Student: The target is Mut7-C ubiquitin from Desulfallaceae, and the design is a 63-residue minibinder.

Target sequence: MSSTGIFSVDVDLGVVLAKLVKAPGYQKPKITVSLTGPVTICHLVDYLGIPREYISFVTVNSEKKDWASSLGPGDKIILFPYITGG

Starting binder sequence: MSAEEAEDVLRELYGIPMSRRGLIRILRRNGLSDRQIRRIMRRFRRIARSGDMEALWDLLLSA

Here is the predicted structure of the unmutated complex.
């Protein structure tokens, strides 16, 4: 579901990644981001300013997706950080 | 388990230190059997050392 116009996605960052967001207004655990397509997960993460090494993997609509996957209107994205042990 | 359930498990781990007992408790709360939990816990040391949620995700979907 690729988009070429303006669309919005919902991103669940969680409290850990939210602290790493550099983009103003998006430093909270759950955000809605307006995008002008076509846009990939890699572009979204770069736009938010989150260092990629802090992200273990990503799901879109409950499917594991690679960084080159395209985003579409209303996509529900979860960024999973690496977990610290014990 | 389903992908949505696996997401819920990982979100419960978000931001808290992972311990063997804590992970077992979360897995039981989410309905996994003792057999499924044993499969996951065989990999616990590796998962806790690396912090690799993707490895845990894969185990949850295959459990």
């Amino acid at each position: 579901m690729s988009s070429t116009g303006i669309f919005s996605v919902d991103v669940d960052l969680g409290v850990v990644l939210a602290k790493l967001v550099k983009a103003p207004g998006y430093q909270k655990p759950k955000i809605t981001v307006s995008l002008t397509g076509p846009v990939t997960i890699c572009h979204l993460v770069d736009y938010l300013g989150i260092p990629r090494e802090y992200i273990s993997f990503v799901t879109v609509n409950s499917e594991k997706k690679d960084w080159a996957s395209s985003l579409g209107p209303g996509d529900k994205i979860i960024l999973f950080p690496y977990i610290t042990g014990g | 388990m389903s992908a949505e359930e696996a997401e819920d498990v990982l979100r419960e781990l978000y931001g808290i230190p992972m311990s063997r007992r804590g992970l077992i408790r979360i897995l039981r709360r989410n309905g996994l059997s003792d057999r499924q939990i044993r499969r996951i816990m065989r990999r616990f040391r590796r998962i806790a050392r690396s912090g690799d949620m993707e490895a845990l995700w894969d185990l949850l979907l295959s459990a």

Where on the target does the binder sit?

Tutor: It lies across a set of strands and their neighbouring loops. Target residues F57, I78, F80, P81 and I83 offer a hydrophobic surface, accompanied by polar S56, T59 and S62 and charged D12 and K64. Every structure here, like every gain, loss or tie, is computed rather than measured. Each step is compared with the incumbent, the best design so far.

Student: What does W57F do to the starting binder?

Tutor: It is predicted to bind about as well, so the incumbent stays. In helix 4, binder W57 rests against target F57 and T59. Phenylalanine still meets target F57 and trades T59 for K64, suggesting that a smaller aromatic ring can do a similar job.

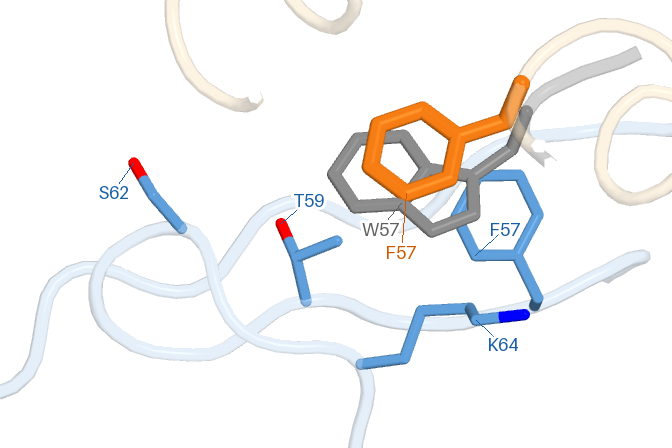
W57F beside target F57, T59, S62 and K64, with the old side chain gray, the new one orange and target residues blue. These views use one predicted model apiece and draw its polar contacts as dashes; the text follows the consensus of the predictions, so the two can differ.

Student: And R21K, in helix 2?

Tutor: Predicted binding is essentially unchanged, and R21 stays. Neither side chain makes a lasting contact with the target, and the positive charge is preserved.

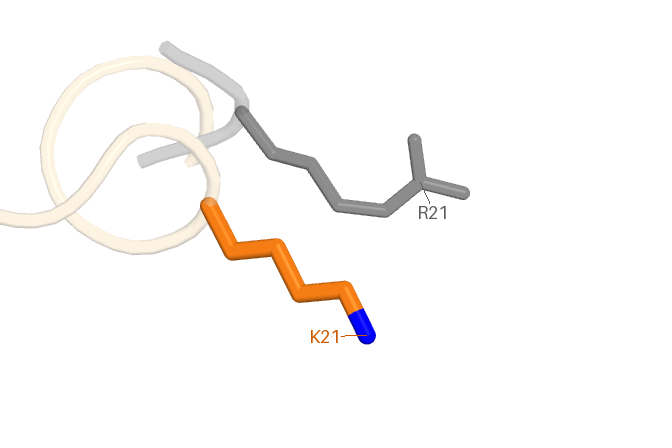
R21K, with no target residue near enough to be drawn.

Student: What happens with E7R, in helix 1?

Tutor: That design is expected to be a weaker binder and is dropped. Binder E7 hydrogen-bonds to target T59 and S62 and lies against I78 and F80. With arginine, the binder cannot be placed reliably. The target's hydroxyl groups probably suit a carboxylate acceptor better than a longer, positive side chain.

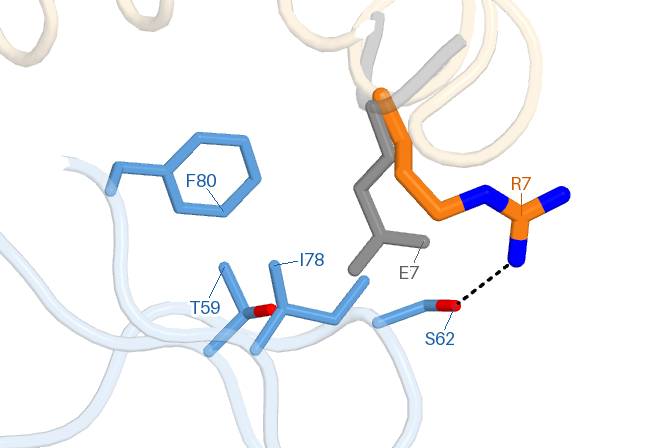
E7R with target T59, S62, I78 and F80.

Student: How does R11K/M18F fare?

Tutor: It is predicted to bind better and becomes the incumbent. In helix 1, binder K11 keeps the salt bridge that arginine makes with target D12 and adds contact with I78. In the following loop, binder F18 leans on target I83, as methionine does. Either change could improve the hydrophobic fit, but they arrive together, so neither can take the credit alone.

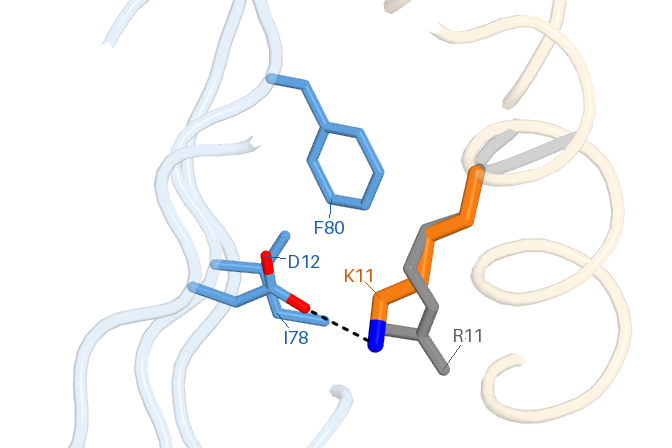
R11K with target D12, I78 and F80.

Student: What about K11R/L56F?

Tutor: The pair is predicted to bind worse and is set aside. Binder R11 retains the contacts with target D12 and I78, but comes near the similarly charged target K30. Position 56, in helix 4, has no stable target contact with either side chain, while binder D52 loses its hydrogen bond to target S56. Charge repulsion or the extra bulk at 56 could be responsible.

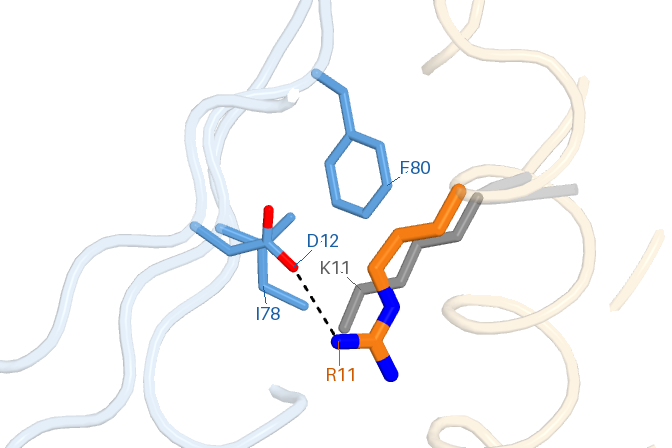
K11R with target D12, I78 and F80.

Student: What does W57I give?

Tutor: It is expected to be a much weaker binder, so W57 remains. The incumbent's tryptophan covers target F57, T59 and K64, whereas the isoleucine variant has no dependable placement on the target. A short, branched side chain seems a poor substitute for a broad, flat ring.

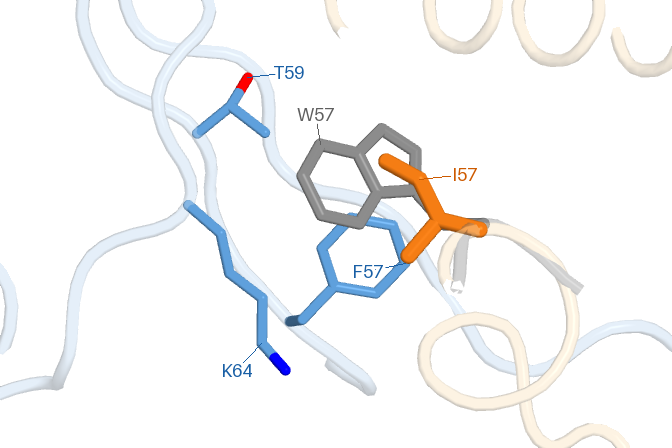
W57I with target F57, T59 and K64.

Student: And L56Q?

Tutor: This change is predicted to bind far worse and is discarded. Neither residue touches the target consistently, so direct contacts do not explain it. Elsewhere, binder Y14 exchanges target F80 for V16, and binder F18 leaves target I83. Leucine may support the binder's own packing, which polar glutamine could disturb.

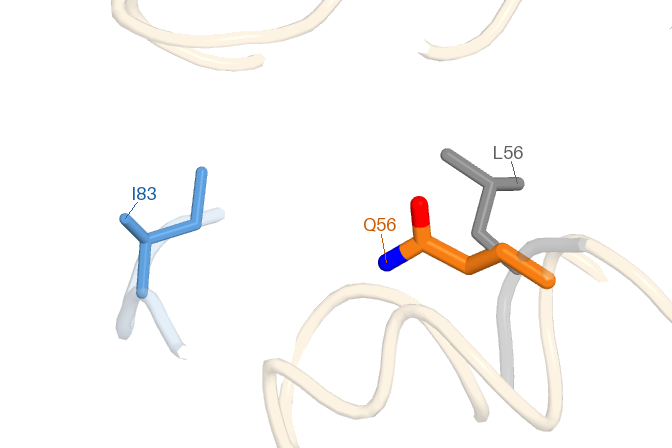
L56Q with target I83.

Student: How does W57S compare with the incumbent?

Tutor: It is predicted to bind worse, and the incumbent stands. Serine still touches target F57 but gives up T59 and K64, and binder K11 loses contact with target I78. Reduced coverage is a likely cause. Size cannot be everything, though, because the larger isoleucine carries the heavier predicted penalty.

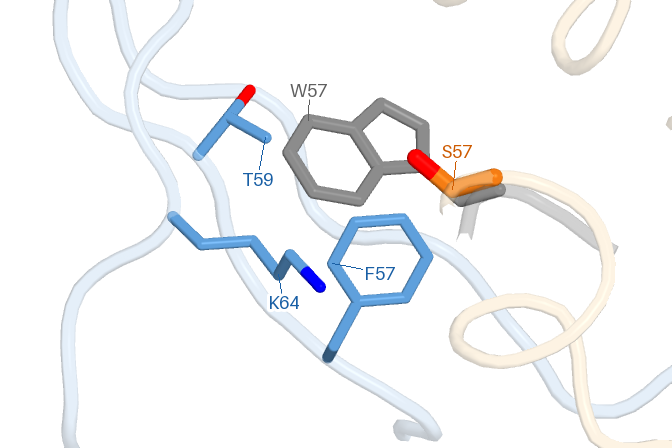
W57S with target F57, T59 and K64.

Student: What comes of F18A/E54L?

Tutor: The result is expected to be a weaker binder and is not kept. Binder A18 trades the ring's contact with target I83 for a backbone hydrogen bond to T84. In helix 4, L54 preserves glutamate's backbone bond to target S56 and its packing against F57 and K64, but cannot form the salt bridge to K64. Binder D58 loses its bridge to that lysine too, and binder K11 leaves target I78. Lost charge pairing and lost packing may both contribute.

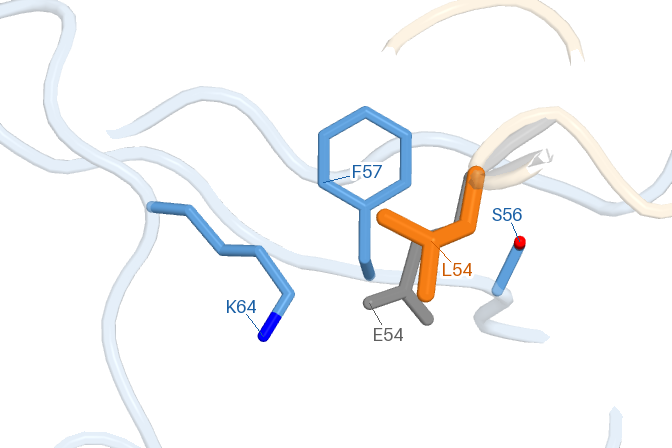
E54L with target S56, F57 and K64.

Student: What about L10G, in helix 1?

Tutor: It is predicted to bind much worse, so L10 stays. That leucine nestles against target F57 and F80, while glycine only grazes F80. Removing the side chain probably leaves these aromatic rings poorly covered, and glycine also tends to destabilize helices.

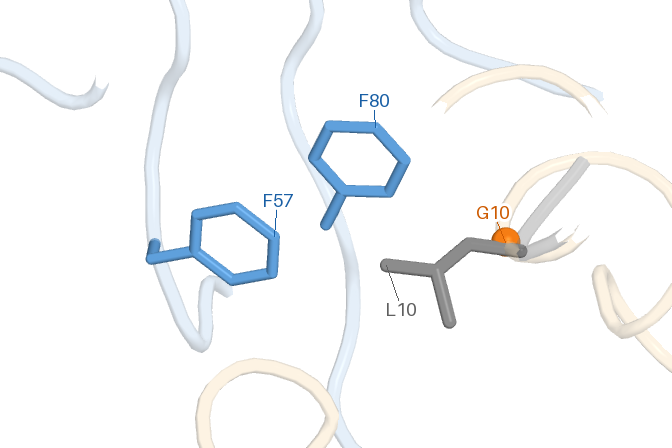
L10G with target F57 and F80.

Student: And A48R, in helix 3?

Tutor: This design is expected to be a stronger binder and takes over as the incumbent. Alanine has no persistent target contact, and arginine merely brushes target G85. Meanwhile, binder Y14 gains a hydrogen bond to the backbone of target P81. The benefit may be indirect, since arginine's own contact explains little.

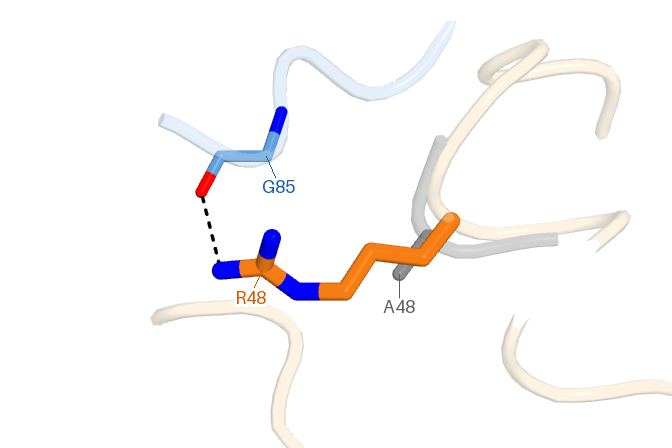
A48R with target G85.

Student: What does A3S do?

Tutor: It is predicted to bind about equally well, and A3 is retained. Near the start of helix 1, both side chains touch target S62, and serine adds a hydrogen bond to its backbone. That bond may only repay the cost of taking the polar groups away from water.

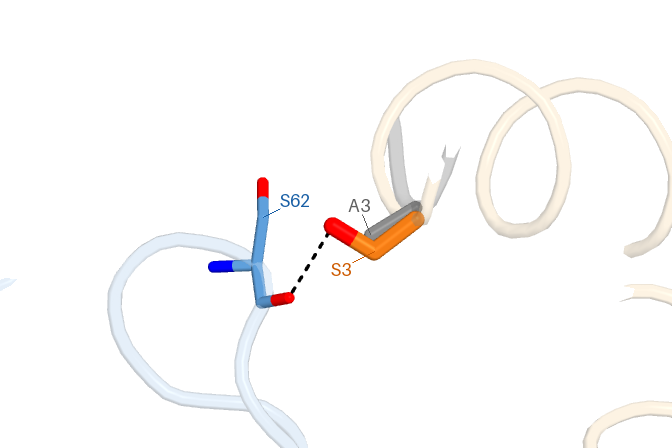
A3S with target S62.

Student: How about Y14S, further along that helix?

Tutor: It is predicted to bind worse and is dropped. Binder Y14 contacts target F80, P81 and I83 and hydrogen-bonds to the P81 backbone, while serine keeps only the packing against P81. Binder F18 gains a backbone bond to target T84, and binder M53 gains contact with target F57 and F80, but these apparently do not compensate.

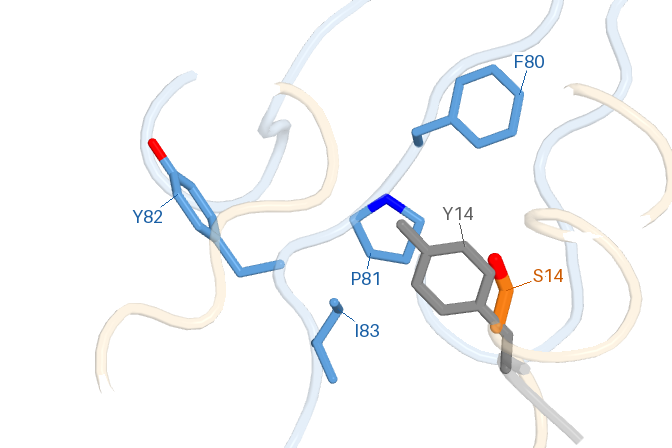
Y14S with target F80, P81, Y82 and I83.

Student: And Y14T?

Tutor: It is expected to be a comparable binder, so the incumbent keeps Y14. Threonine also lacks the hydrogen bond, but touches target V16 as well as P81, and binder M53 again picks up target F57 and F80. Its extra methyl group may supply packing that serine cannot, which suggests tyrosine's ring and hydrogen bond are replaceable.

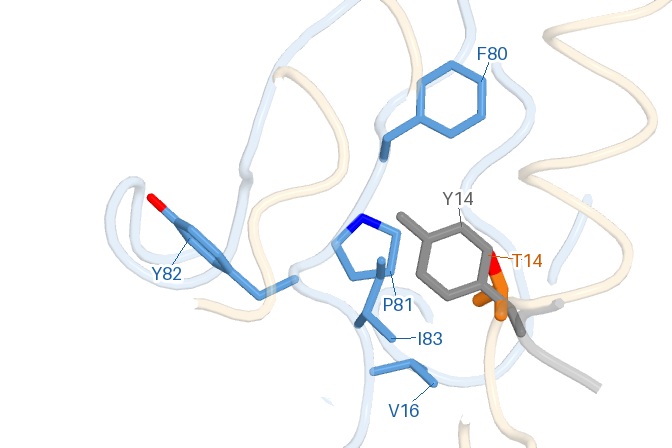
Y14T with target V16, F80, P81, Y82 and I83.

Student: What happens with W57L?

Tutor: That variant is expected to be a weaker binder and is not carried forward. In this incumbent, tryptophan meets target F57 and T59, whereas leucine meets F57 and K64. Binder E54 also loses its backbone bond to target S56, and binder K11 approaches the positive target K30. Taken together, the changes at binder position 57 suggest that aromatic shape matters beyond hydrophobicity.

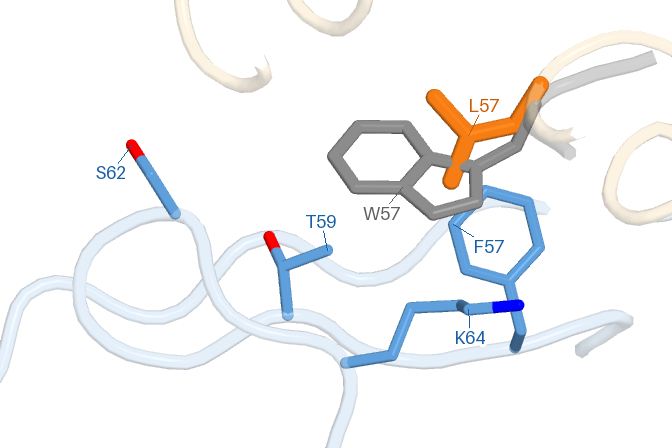
W57L with target F57, T59, S62 and K64.

Student: How does M53A fare?

Tutor: It is predicted to bind better and becomes the incumbent. Going into this step, binder M53, at the start of helix 4, touches target I83 and bonds through its backbone to S56. Alanine keeps both and adds target F57, although binder D52 loses its hydrogen bond to S56. A small, helix-friendly residue may let this end of the helix settle more snugly.

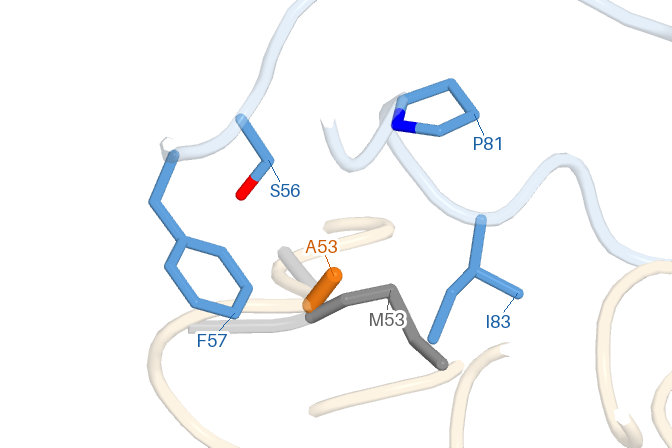
M53A with target S56, F57, P81 and I83.

Student: What about L10R/W57L?

Tutor: The pair is predicted to bind far worse and is rejected. In the incumbent, binder L10 covers target F57 and F80, and binder W57 covers target F57, T59 and K64. The variant has no trustworthy bound arrangement. W57L is already unfavorable alone in an earlier incumbent, and putting a charge against the aromatic patch plausibly adds to the damage.

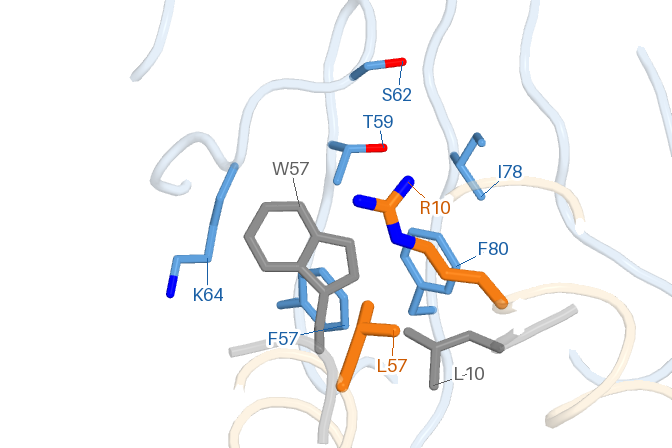
L10R/W57L laid onto the earlier design's pose, with target F57, T59, S62, K64, I78 and F80.

Student: And E54P?

Tutor: It is expected to be a much weaker binder, so E54 stays. Proline keeps contact with target F57 but loses the backbone bond to S56 and both the packing and the salt bridge with K64. Binder A53 also loses its backbone bond to target S56, while binder L56 gains contact with target I83. Proline has no amide hydrogen to donate, so it probably disrupts how this helix end docks.

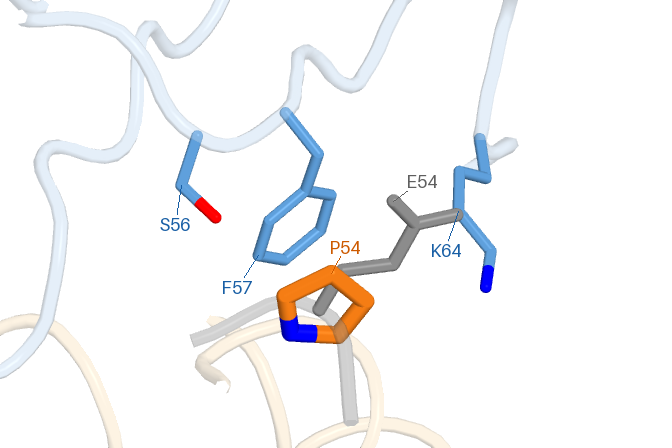
E54P with target S56, F57 and K64.

Student: Which design comes out best overall?

Tutor: The one carrying R11K/M18F/A48R/M53A, which is predicted to bind far better than the starting design and has a confidently modelled interface.

Final binder sequence: MSAEEAEDVLKELYGIPFSRRGLIRILRRNGLSDRQIRRIMRRFRRIRRSGDAEALWDLLLSA

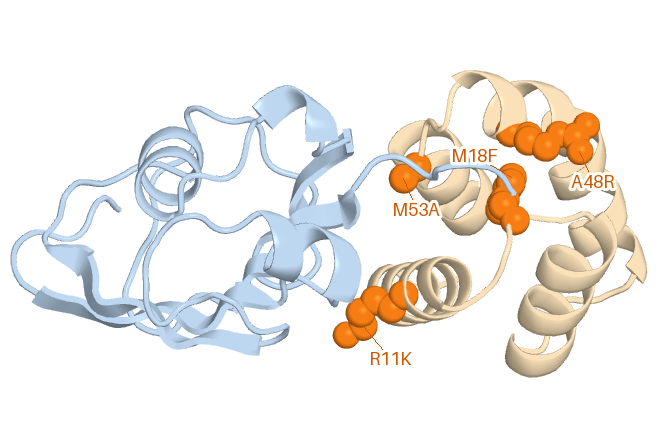
The final complex, with the target pale blue, the binder pale orange and the side chains changed by R11K/M18F/A48R/M53A as orange spheres.

Student: So what does this target want from a binder?

Tutor: The predictions favor hydrophobic cover over target F57 and F80, supplied by leucine at binder position 10 and an aromatic ring at 57. At binder position 14, tyrosine or threonine serves against target P81. The start of helix 4 does well with a small alanine at 53, and with the backbone at 53 and 54 free to hydrogen-bond to target S56. Binder G51 makes a backbone bond to target I83, though no step tests it.

Around that center, they favor matched polar partners: binder E7 for target T59 and S62, and binder E54 and D58 for target K64. Binder K11, facing target D12, and binder F18, against target I83, are favored as a pair. Binder R48 and L56 are preferred despite little direct contact.

The predictions argue against glycine at binder position 10, arginine at 7 and probably at 10, serine at 14, proline at 54, glutamine at 56, and isoleucine, leucine or serine in place of the ring at 57.